# A nanobody against a ComFB family protein

A tyrosine in a loop stood out at the edge of an otherwise largely helical site on the target, a late competence development ComFB family protein from a Clostridia bacterium. The binder was a nanobody (VHH) of 113 residues. Every structure and outcome described here was a computer prediction, and none was measured in a laboratory.

Target sequence: MKVENSMEAVVREFLDELLEKYPNVCKCEKCKLDITAFALNRLPPKYTTTNLGQVYTKSSILDSQYRADIISAVALGIKSVKNNPRHSIPKE

Starting nanobody: EVQLVESGGGVVQPGGSLRLSCVASRIISDPDFMAWYRQTPGNQRDWLATIVDEDFTDYADSVKGRFTVSRDNAKNTVYLQMNSLRPEDTALYYCRDMEHKYWGQGTLVTVSS

Computed backbone of the complex, before any changes:
Amino acid sequence: MKVENSMEAVVREFLDELLEKYPNVCKCEKCKLDITAFALNRLPPKYTTTNLGQVYTKSSILDSQYRADIISAVALGIKSVKNNPRHSIPKE
Amino acid sequence: EVQLVESGGGVVQPGGSLRLSCVASRIISDPDFMAWYRQTPGNQRDWLATIVDEDFTDYADSVKGRFTVSRDNAKNTVYLQMNSLRPEDTALYYCRDMEHKYWGQGTLVTVSS
Repeated sequence: MKVENSMEAVVREFLDELLEKYPNVCKCEKCKLDITAFALNRLPPKYTTTNLGQVYTKSSILDSQYRADIISAVALGIKSVKNNPRHSIPKE
Repeated sequence: EVQLVESGGGVVQPGGSLRLSCVASRIISDPDFMAWYRQTPGNQRDWLATIVDEDFTDYADSVKGRFTVSRDNAKNTVYLQMNSLRPEDTALYYCRDMEHKYWGQGTLVTVSS
């Protein structure tokens, strides 16, 4: 059993959706983790310790008033990584 | 020091349309991160719509298909176009700067016969 932040899963779902709108941003796992960390630091955590609690909390967040906060935090994270890349973006 | 001013509220019959405006006194960054909310007496403010940059919008299920958020960066203004209005849309409407967490003062929309 472990403590997990259900907001992390939600942020990663929104990140995948938003990145489809940003073709000139690196989408490697390292850059995605940087964006995720940026967004999570701007959002309230939702820790749980059970699988049922995790499912319930994730569903509640997706249906909640947090959608604007989450989208904005992820979009700001994308902007941050785009302006301060940690490695060269492949040209192809 | 961002000041947000909503306008365009008023009285409209069911099925009518109204366009709300939110003017920011300063632009802090581009893209802007703005959202619309509404509040009825005795309830919390409910999220309605979000716009981040020109290409991404998201809507609450209760208004999807009826409300449209848009932005005019040259005028520092965000709009909420409200169509097919219903009596349950009667509320005080707020815009919010999602980057700096500022609220506007609100504009009243009343939908009644």

Residues are numbered sequentially along each chain, not by an antibody convention. At the start, the binder's CDR2 lay against target residues from E17 to Y22 and from R67 to A75. CDR1 touched the target's A75 and L76, CDR3 formed salt bridges with its D69, and framework residue W47 rested on its R67 and A68. Each variant was made from the running best, initially this design, and compared with it.

1. D58S shortened a CDR2 aspartate that formed a salt bridge with the target's R67 and leaned on I71. With D58S in place, predicted binding was weaker than for the running best. The variant could not be placed reliably on the target, so the loss of the charge pair was a plausible but unconfirmed cause. D58 was retained.

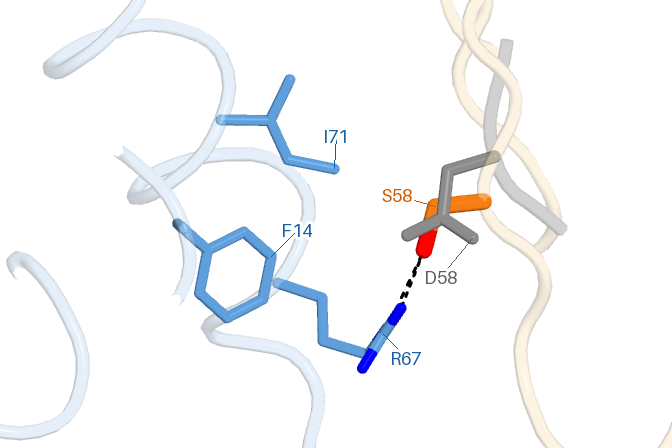
D58S near target residues F14, R67 and I71, with the old side chain in gray, the new one in orange and the target's residues in blue. In every panel, a dashed line is a polar contact in that particular model; the description keeps to bonds found in a majority of the models.

2. F33N/T50I replaced a CDR1 phenylalanine lying on the target's A75 and L76 and a CDR2 threonine touching its A68. As a result, predicted affinity increased, and the variant became the running best. N33 hydrogen-bonded to the side chain and backbone of the target's S72, while I50 covered A68, I71 and S72. Binder D32 paired with target K79, and binder E54 met target K21 and Y22, although the salt bridges to target D69 disappeared. A polar partner for the serine and more hydrocarbon against the helix could both have helped.

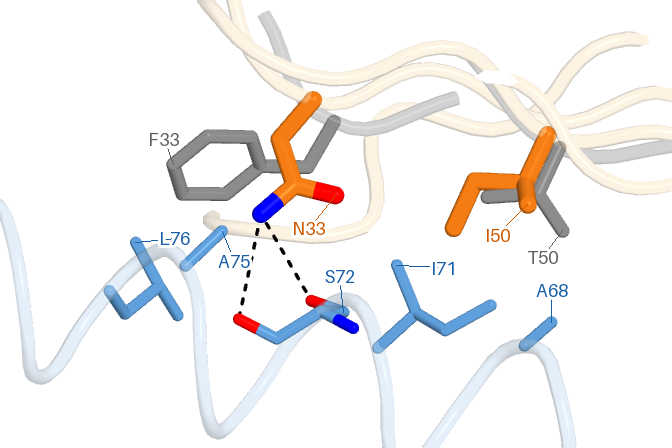
F33N/T50I beside target residues A68, I71, S72, A75 and L76.

3. D53A/M98L altered a CDR2 aspartate hydrogen-bonded to the target's Y22 and a CDR3 methionine resting on its A68 and S72. The prediction was that this variant, if tested, would come out level with the running best, and it was not kept. A53 still touched Y22, whereas L98 reached only S72. Binder D55 gained a salt bridge to target K21 as binder D32 lost its bridge to K79, so gains and losses may have cancelled.

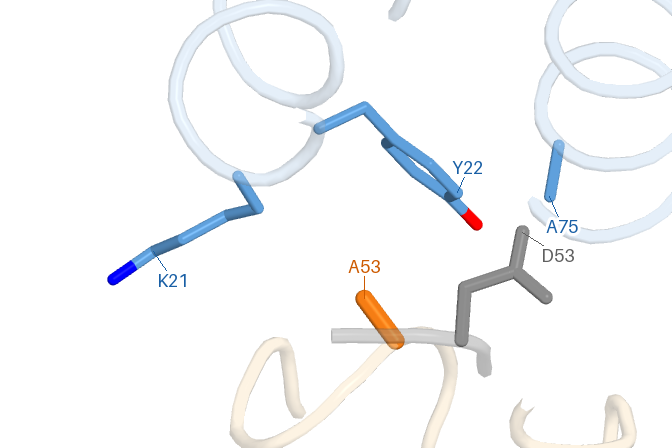
D53A with target residues K21, Y22 and A75.

4. D53A/E99A/K101N again removed the aspartate at the target's Y22, along with two CDR3 charges. E99 had touched target L76 and paired with K79, while K101 had no lasting partner. Modelled binding got better, and all three substitutions were carried forward. A53 stayed against Y22, A99 only grazed L76, and N101 remained free. Binder D30 replaced D32 at target K79, binder R96 regained target D69, and binder E54 extended to target P23. Since D53A had already appeared in a neutral variant, the CDR3 changes may have mattered more, but neither was isolated.

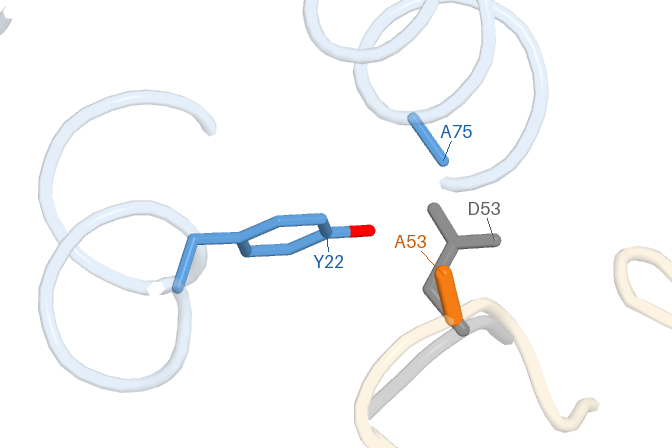
D53A with target residues Y22 and A75.

5. F56L/D58S exchanged a CDR2 ring seated on the target's E17, L18 and I71, together with the aspartate paired with its R67. The combination was likely a setback and was dropped. L56 shifted to target K21 and Y22, and S58 scarcely reached R67 or I71. Leaving the hydrophobic patch and losing the salt bridge were both reasonable explanations.

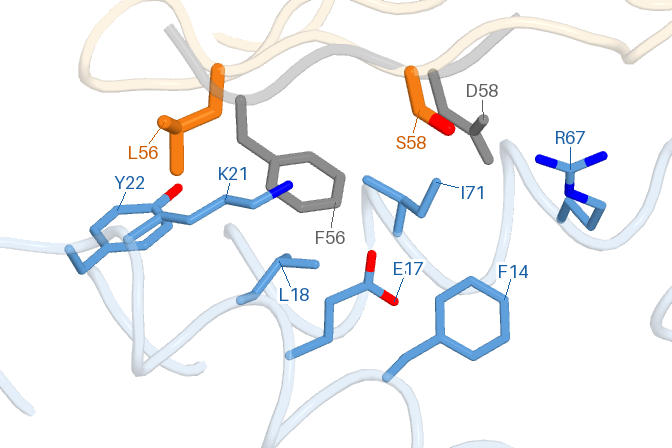
F56L/D58S among target residues F14, E17, L18, K21, Y22, R67 and I71.

6. I50T/A99K changed the isoleucine covering the target's A68, I71 and S72 and the alanine at the margin of its L76. This variant was predicted to be a far weaker binder than the running best. T50 kept only I71, and K99 lay on L76 with its positive charge close to that of target K79. Binder E54 also left the target's K21, Y22 and P23. Thinner packing and charge repulsion may have acted together.

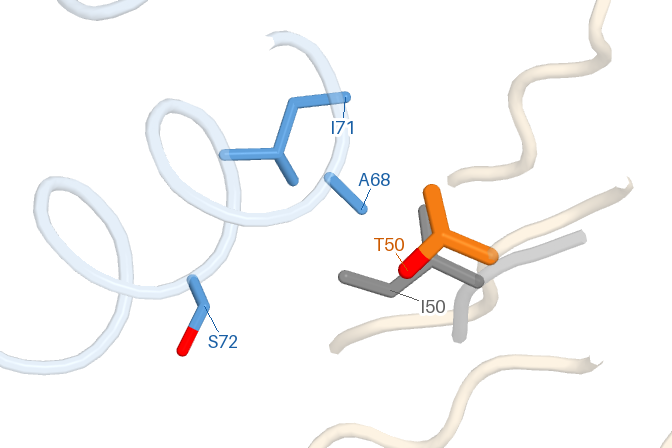
I50T facing target residues A68, I71 and S72.

7. I50D/F56Y/D58S altered three CDR2 residues that all touched the target's I71, with I50 also on A68 and S72, F56 on E17 and L18, and D58 paired with R67. With these substitutions in place, computed binding was much weaker than for the running best, and no dependable bound arrangement emerged. A carboxylate pressed against a mostly nonpolar surface would be costly to strip of water, which probably added to the penalty already seen for D58S.

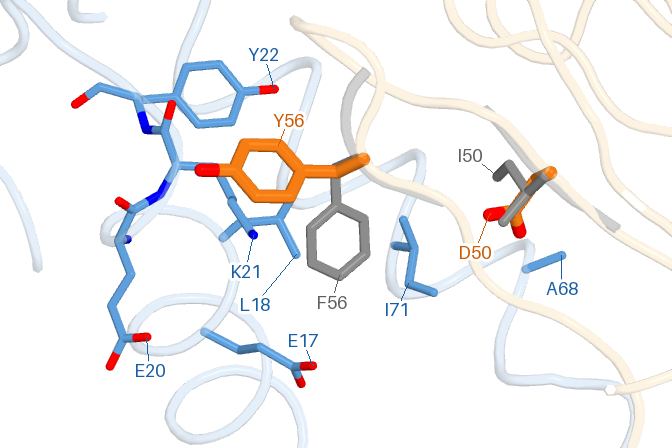
F56Y and I50D, with the variant superposed on the earlier design's pose, near target residues E17, L18, E20, K21, Y22, A68 and I71.

8. I50T alone restored the starting threonine where isoleucine had spanned the target's A68, I71 and S72. Expected affinity decreased as a result, and I50 stayed. T50 touched only I71, and binder V52 lost target A75. New polar contacts from binder D32 and D55 to target Y22 and K21 apparently did not compensate. This reversal isolated a benefit of isoleucine, probably its fuller nonpolar coverage, and suggested that A99K had deepened the loss in variant 6.

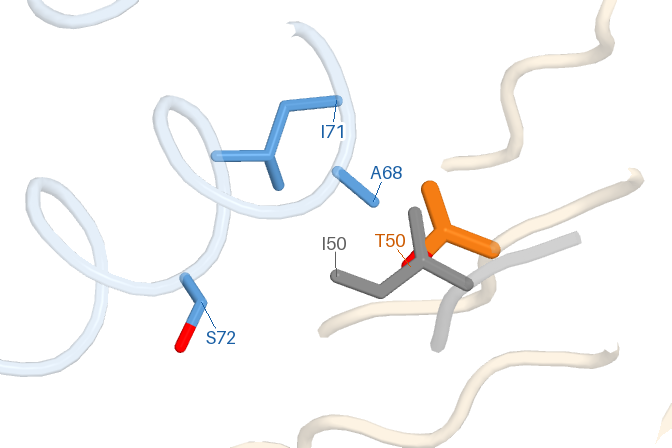
I50T against target residues A68, I71 and S72.

9. D32E/N33Y/R96W replaced a CDR1 aspartate that now had no stable contact, the asparagine bonded to the target's S72, and the CDR3 arginine paired with its D69. Here, predicted binding got much worse. E32 brushed target Y22, Y33 lay on A75 and K79 instead of S72, and W96 found no steady partner. Binder E54 also lost its contacts around the target's tyrosine. The missing hydrogen bond to S72 was one likely cause, though the three changes could not be separated.

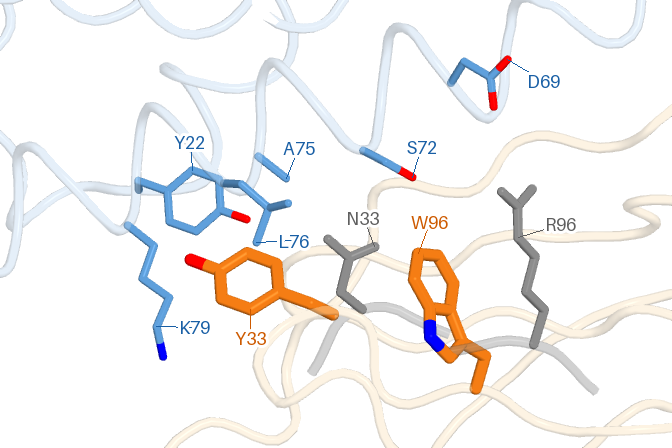
N33Y and R96W with target residues Y22, D69, S72, A75, L76 and K79.

10. A53K/E54M/F56Y changed CDR2, where A53 touched the target's Y22, E54 lay along K21, Y22 and P23, and F56 covered E17, L18 and I71. If tested, it was expected to finish about even with the running best, which therefore stood. All those contacts persisted, K53 made a backbone hydrogen bond to Y22, and Y56 hydrogen-bonded to E17. This edge seemed tolerant of different side chains, perhaps because the added hydrogen bonds merely replaced bonds to water.

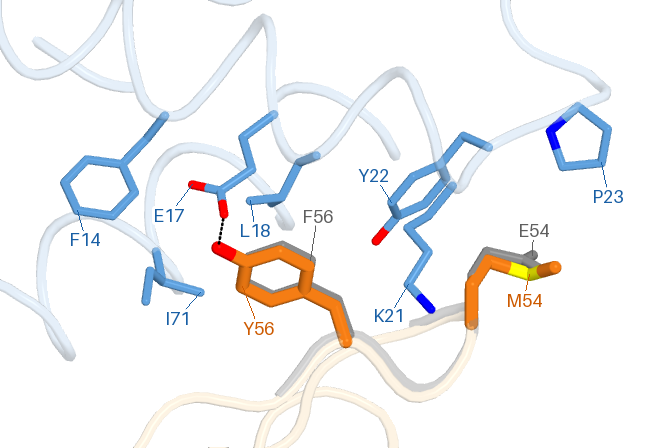
F56Y and E54M beside target residues F14, E17, L18, K21, Y22, P23 and I71.

11. D32T/V52L exchanged the unengaged CDR1 aspartate and enlarged a CDR2 valine that rested on the target's I71 and A75. The pair was likely a step backward and was not adopted. T32 remained free, and L52 added target L18 to its contacts. However, binder A53 lost target Y22, and binder D30 lost its salt bridge to K79. The longer leucine may have displaced its neighbours.

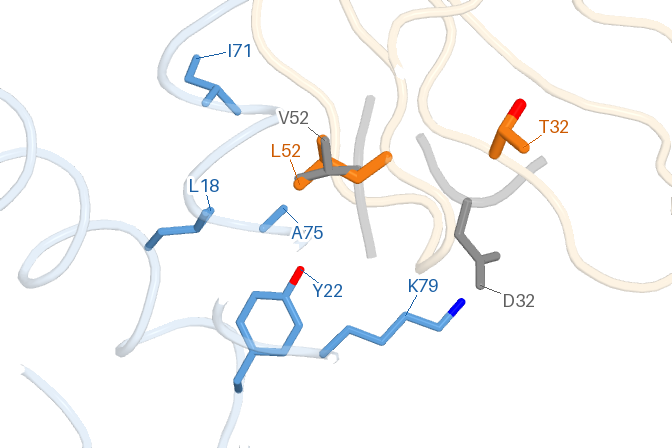
D32T/V52L with target residues L18, Y22, I71, A75 and K79.

12. I50P put proline in place of the isoleucine on the target's A68, I71 and S72. The I50P variant was modelled as a much weaker binder than the running best. Its position on the target was too uncertain for contacts to explain the result. Proline lacks a backbone NH and restricts the chain, so it may have distorted the strand entering CDR2.

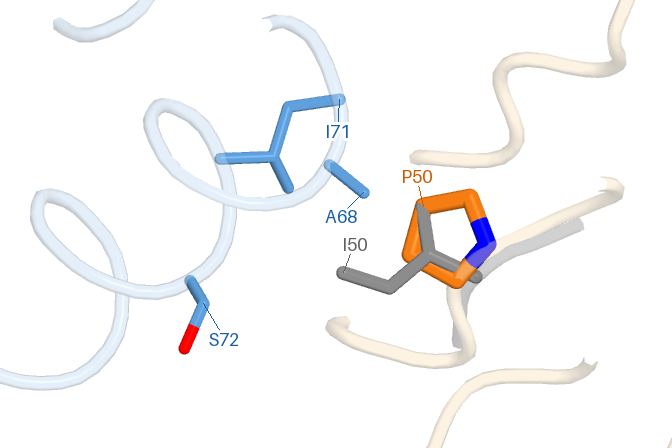
I50P, with the variant overlaid on the earlier design's pose, beside target residues A68, I71 and S72.

13. N33Q/I50Y/F56W enlarged the asparagine bonded to the target's S72, the isoleucine on its A68, I71 and S72, and the phenylalanine on its E17, L18 and I71. With all three in place, predicted binding was far weaker than for the running best. Q33 still bonded to S72, Y50 added a hydrogen bond to that residue's backbone, and W56 spread to target F14 and K21. Yet binder V52 came away from target I71 and A75, suggesting that the added bulk spoiled the close fit on the helix.

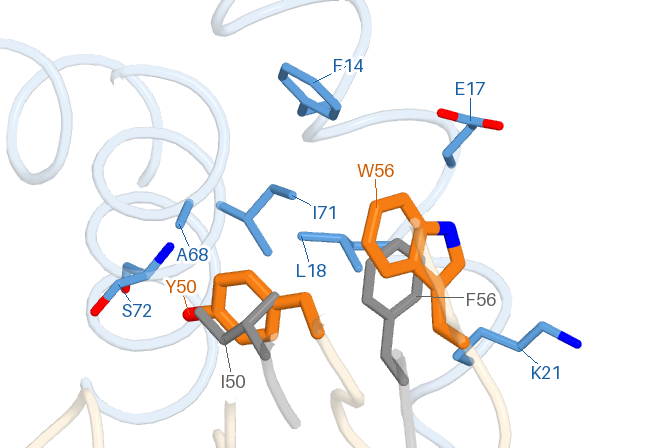
I50Y and F56W among target residues F14, E17, L18, K21, A68, I71 and S72.

14. I50F/F56Y introduced a ring at the position covering the target's A68, I71 and S72 and added a hydroxyl to the ring on its E17, L18 and I71. As a result, computed affinity fell sharply. F50 lay on target R67, A68 and I71, and Y56 bonded to E17, but binder N33 and V52 lost target S72 and A75, respectively. Because F56Y had been tolerated in variant 10, crowding by F50 was the likelier cause.

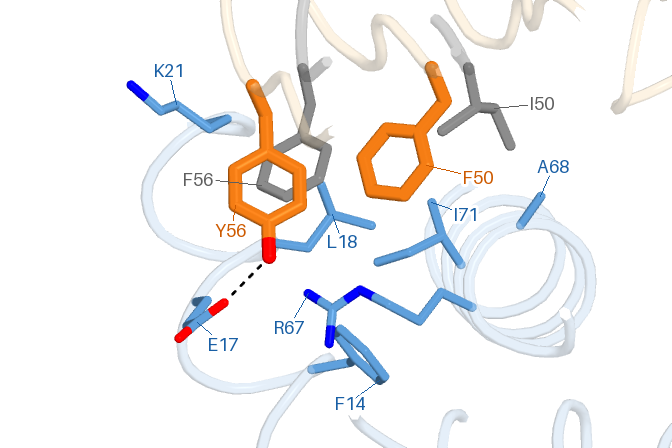
I50F/F56Y with target residues F14, E17, L18, K21, R67, A68 and I71.

15. I50R/A99S replaced the same isoleucine on the target's A68, I71 and S72, and the alanine that skimmed its L76. If tested, the variant was expected to fall far behind the running best. No trustworthy complex was obtained. A long, charged arginine on a compact, mostly nonpolar patch seemed a more probable cause than the small change at position 99.

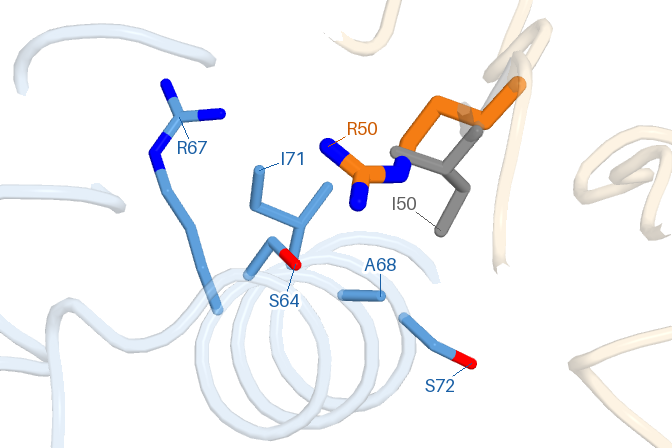
I50R near target residues S64, R67, A68, I71 and S72.

16. N33W placed tryptophan at the CDR1 position that hydrogen-bonded to the target's S72. With this single substitution, modelled binding got much worse. W33 lay across target A75, L76 and K79 and left S72, much as Y33 had, and binder E54 lost target P23. The position appeared to reward a small polar partner for the serine more than aromatic contact further along the helix.

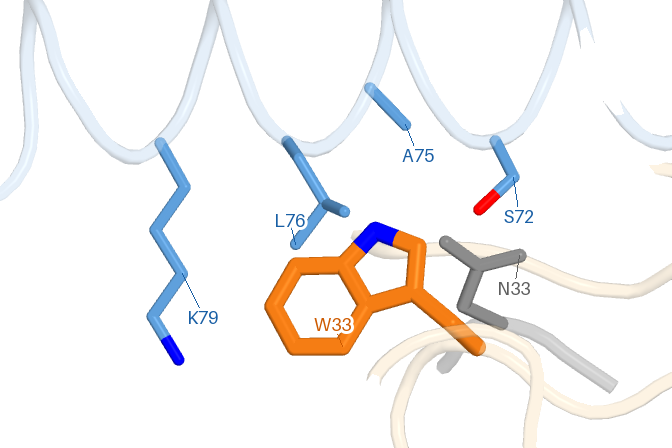
N33W beside target residues S72, A75, L76 and K79.

17. R96L removed the CDR3 arginine that formed a salt bridge with the target's D69. It was likely a wash, and R96 was retained. L96 had no persistent contact, while binder D61 gained a salt bridge to target R67. Either the bridge to D69 contributed little or the new pair offset its loss.

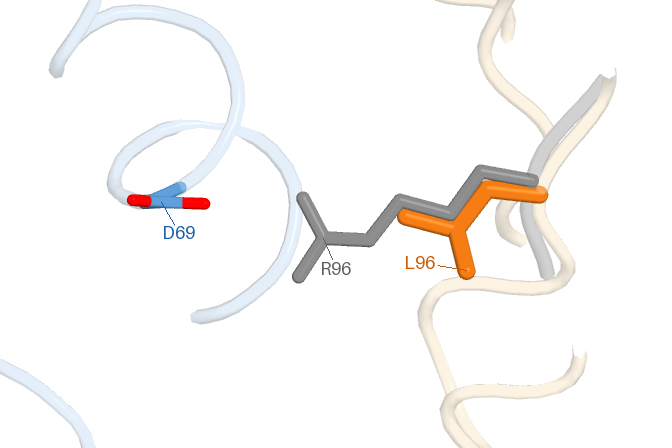
R96L with target residue D69.

18. D30N neutralized the CDR1 aspartate paired with the target's K79. The D30N variant was predicted to be a stronger binder than the running best and took its place. N30 made no lasting contact, and binder D32 took over the salt bridge. Removing a competing carboxylate may have let K79 settle on a better-placed partner, although the contacts alone did not explain the gain.

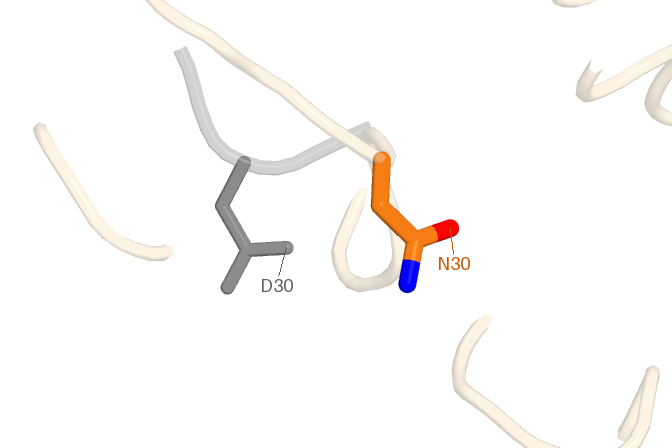
D30N, with the old binder superposed on the new pose and no target residue near enough to be drawn.

The best design overall was variant 18, which carried D30N/F33N/T50I/D53A/E99A/K101N, accumulated from variants 2, 4 and 18. It was predicted to bind far better than the starting nanobody, and its interface was modelled with confidence.

Final nanobody: EVQLVESGGGVVQPGGSLRLSCVASRIISNPDNMAWYRQTPGNQRDWLAIIVAEDFTDYADSVKGRFTVSRDNAKNTVYLQMNSLRPEDTALYYCRDMAHNYWGQGTLVTVSS

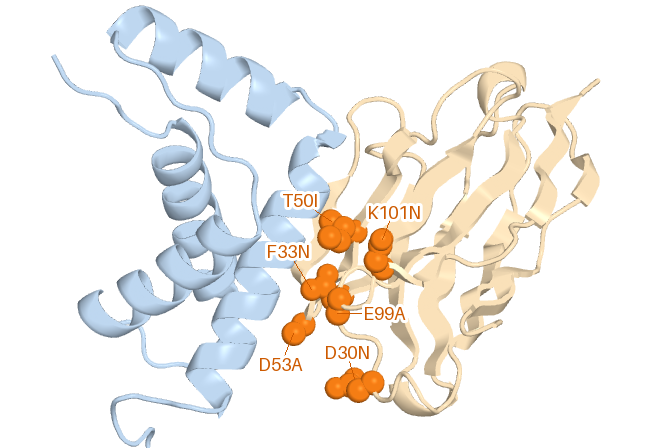
The whole final complex, with the target in pale blue, the binder in pale orange and the side chains that differ from the start as orange spheres.

The predictions favored a close fit of modestly sized side chains against the target helix bearing A68, I71, S72 and A75. Isoleucine suited binder position 50, where every variant carrying an alternative fared worse. Around it, the preferred design had asparagine at 33 to hydrogen-bond with target S72, valine at 52 on I71 and A75, and aspartate at 58 to pair with R67. Phenylalanine at binder position 56 covered the target's E17, L18 and I71, and tyrosine seemed acceptable there. Binder W47 and Y59, never varied, supplied backbone hydrogen bonds to target Q65 and R67, and binder M98 rested on A68 and S72.

At the margins, the predictions favored a CDR1 carboxylate at 32 for the target's K79, with a neutral residue at 30, and they allowed more freedom at binder positions 53, 54 and 96. They disfavored rings, charges, proline and threonine at 50, large aromatics at 33, and serine at 58. On the less direct evidence of combined substitutions, they also argued against leucine at 52 or 56, and against a lysine at 99 beside the target's K79.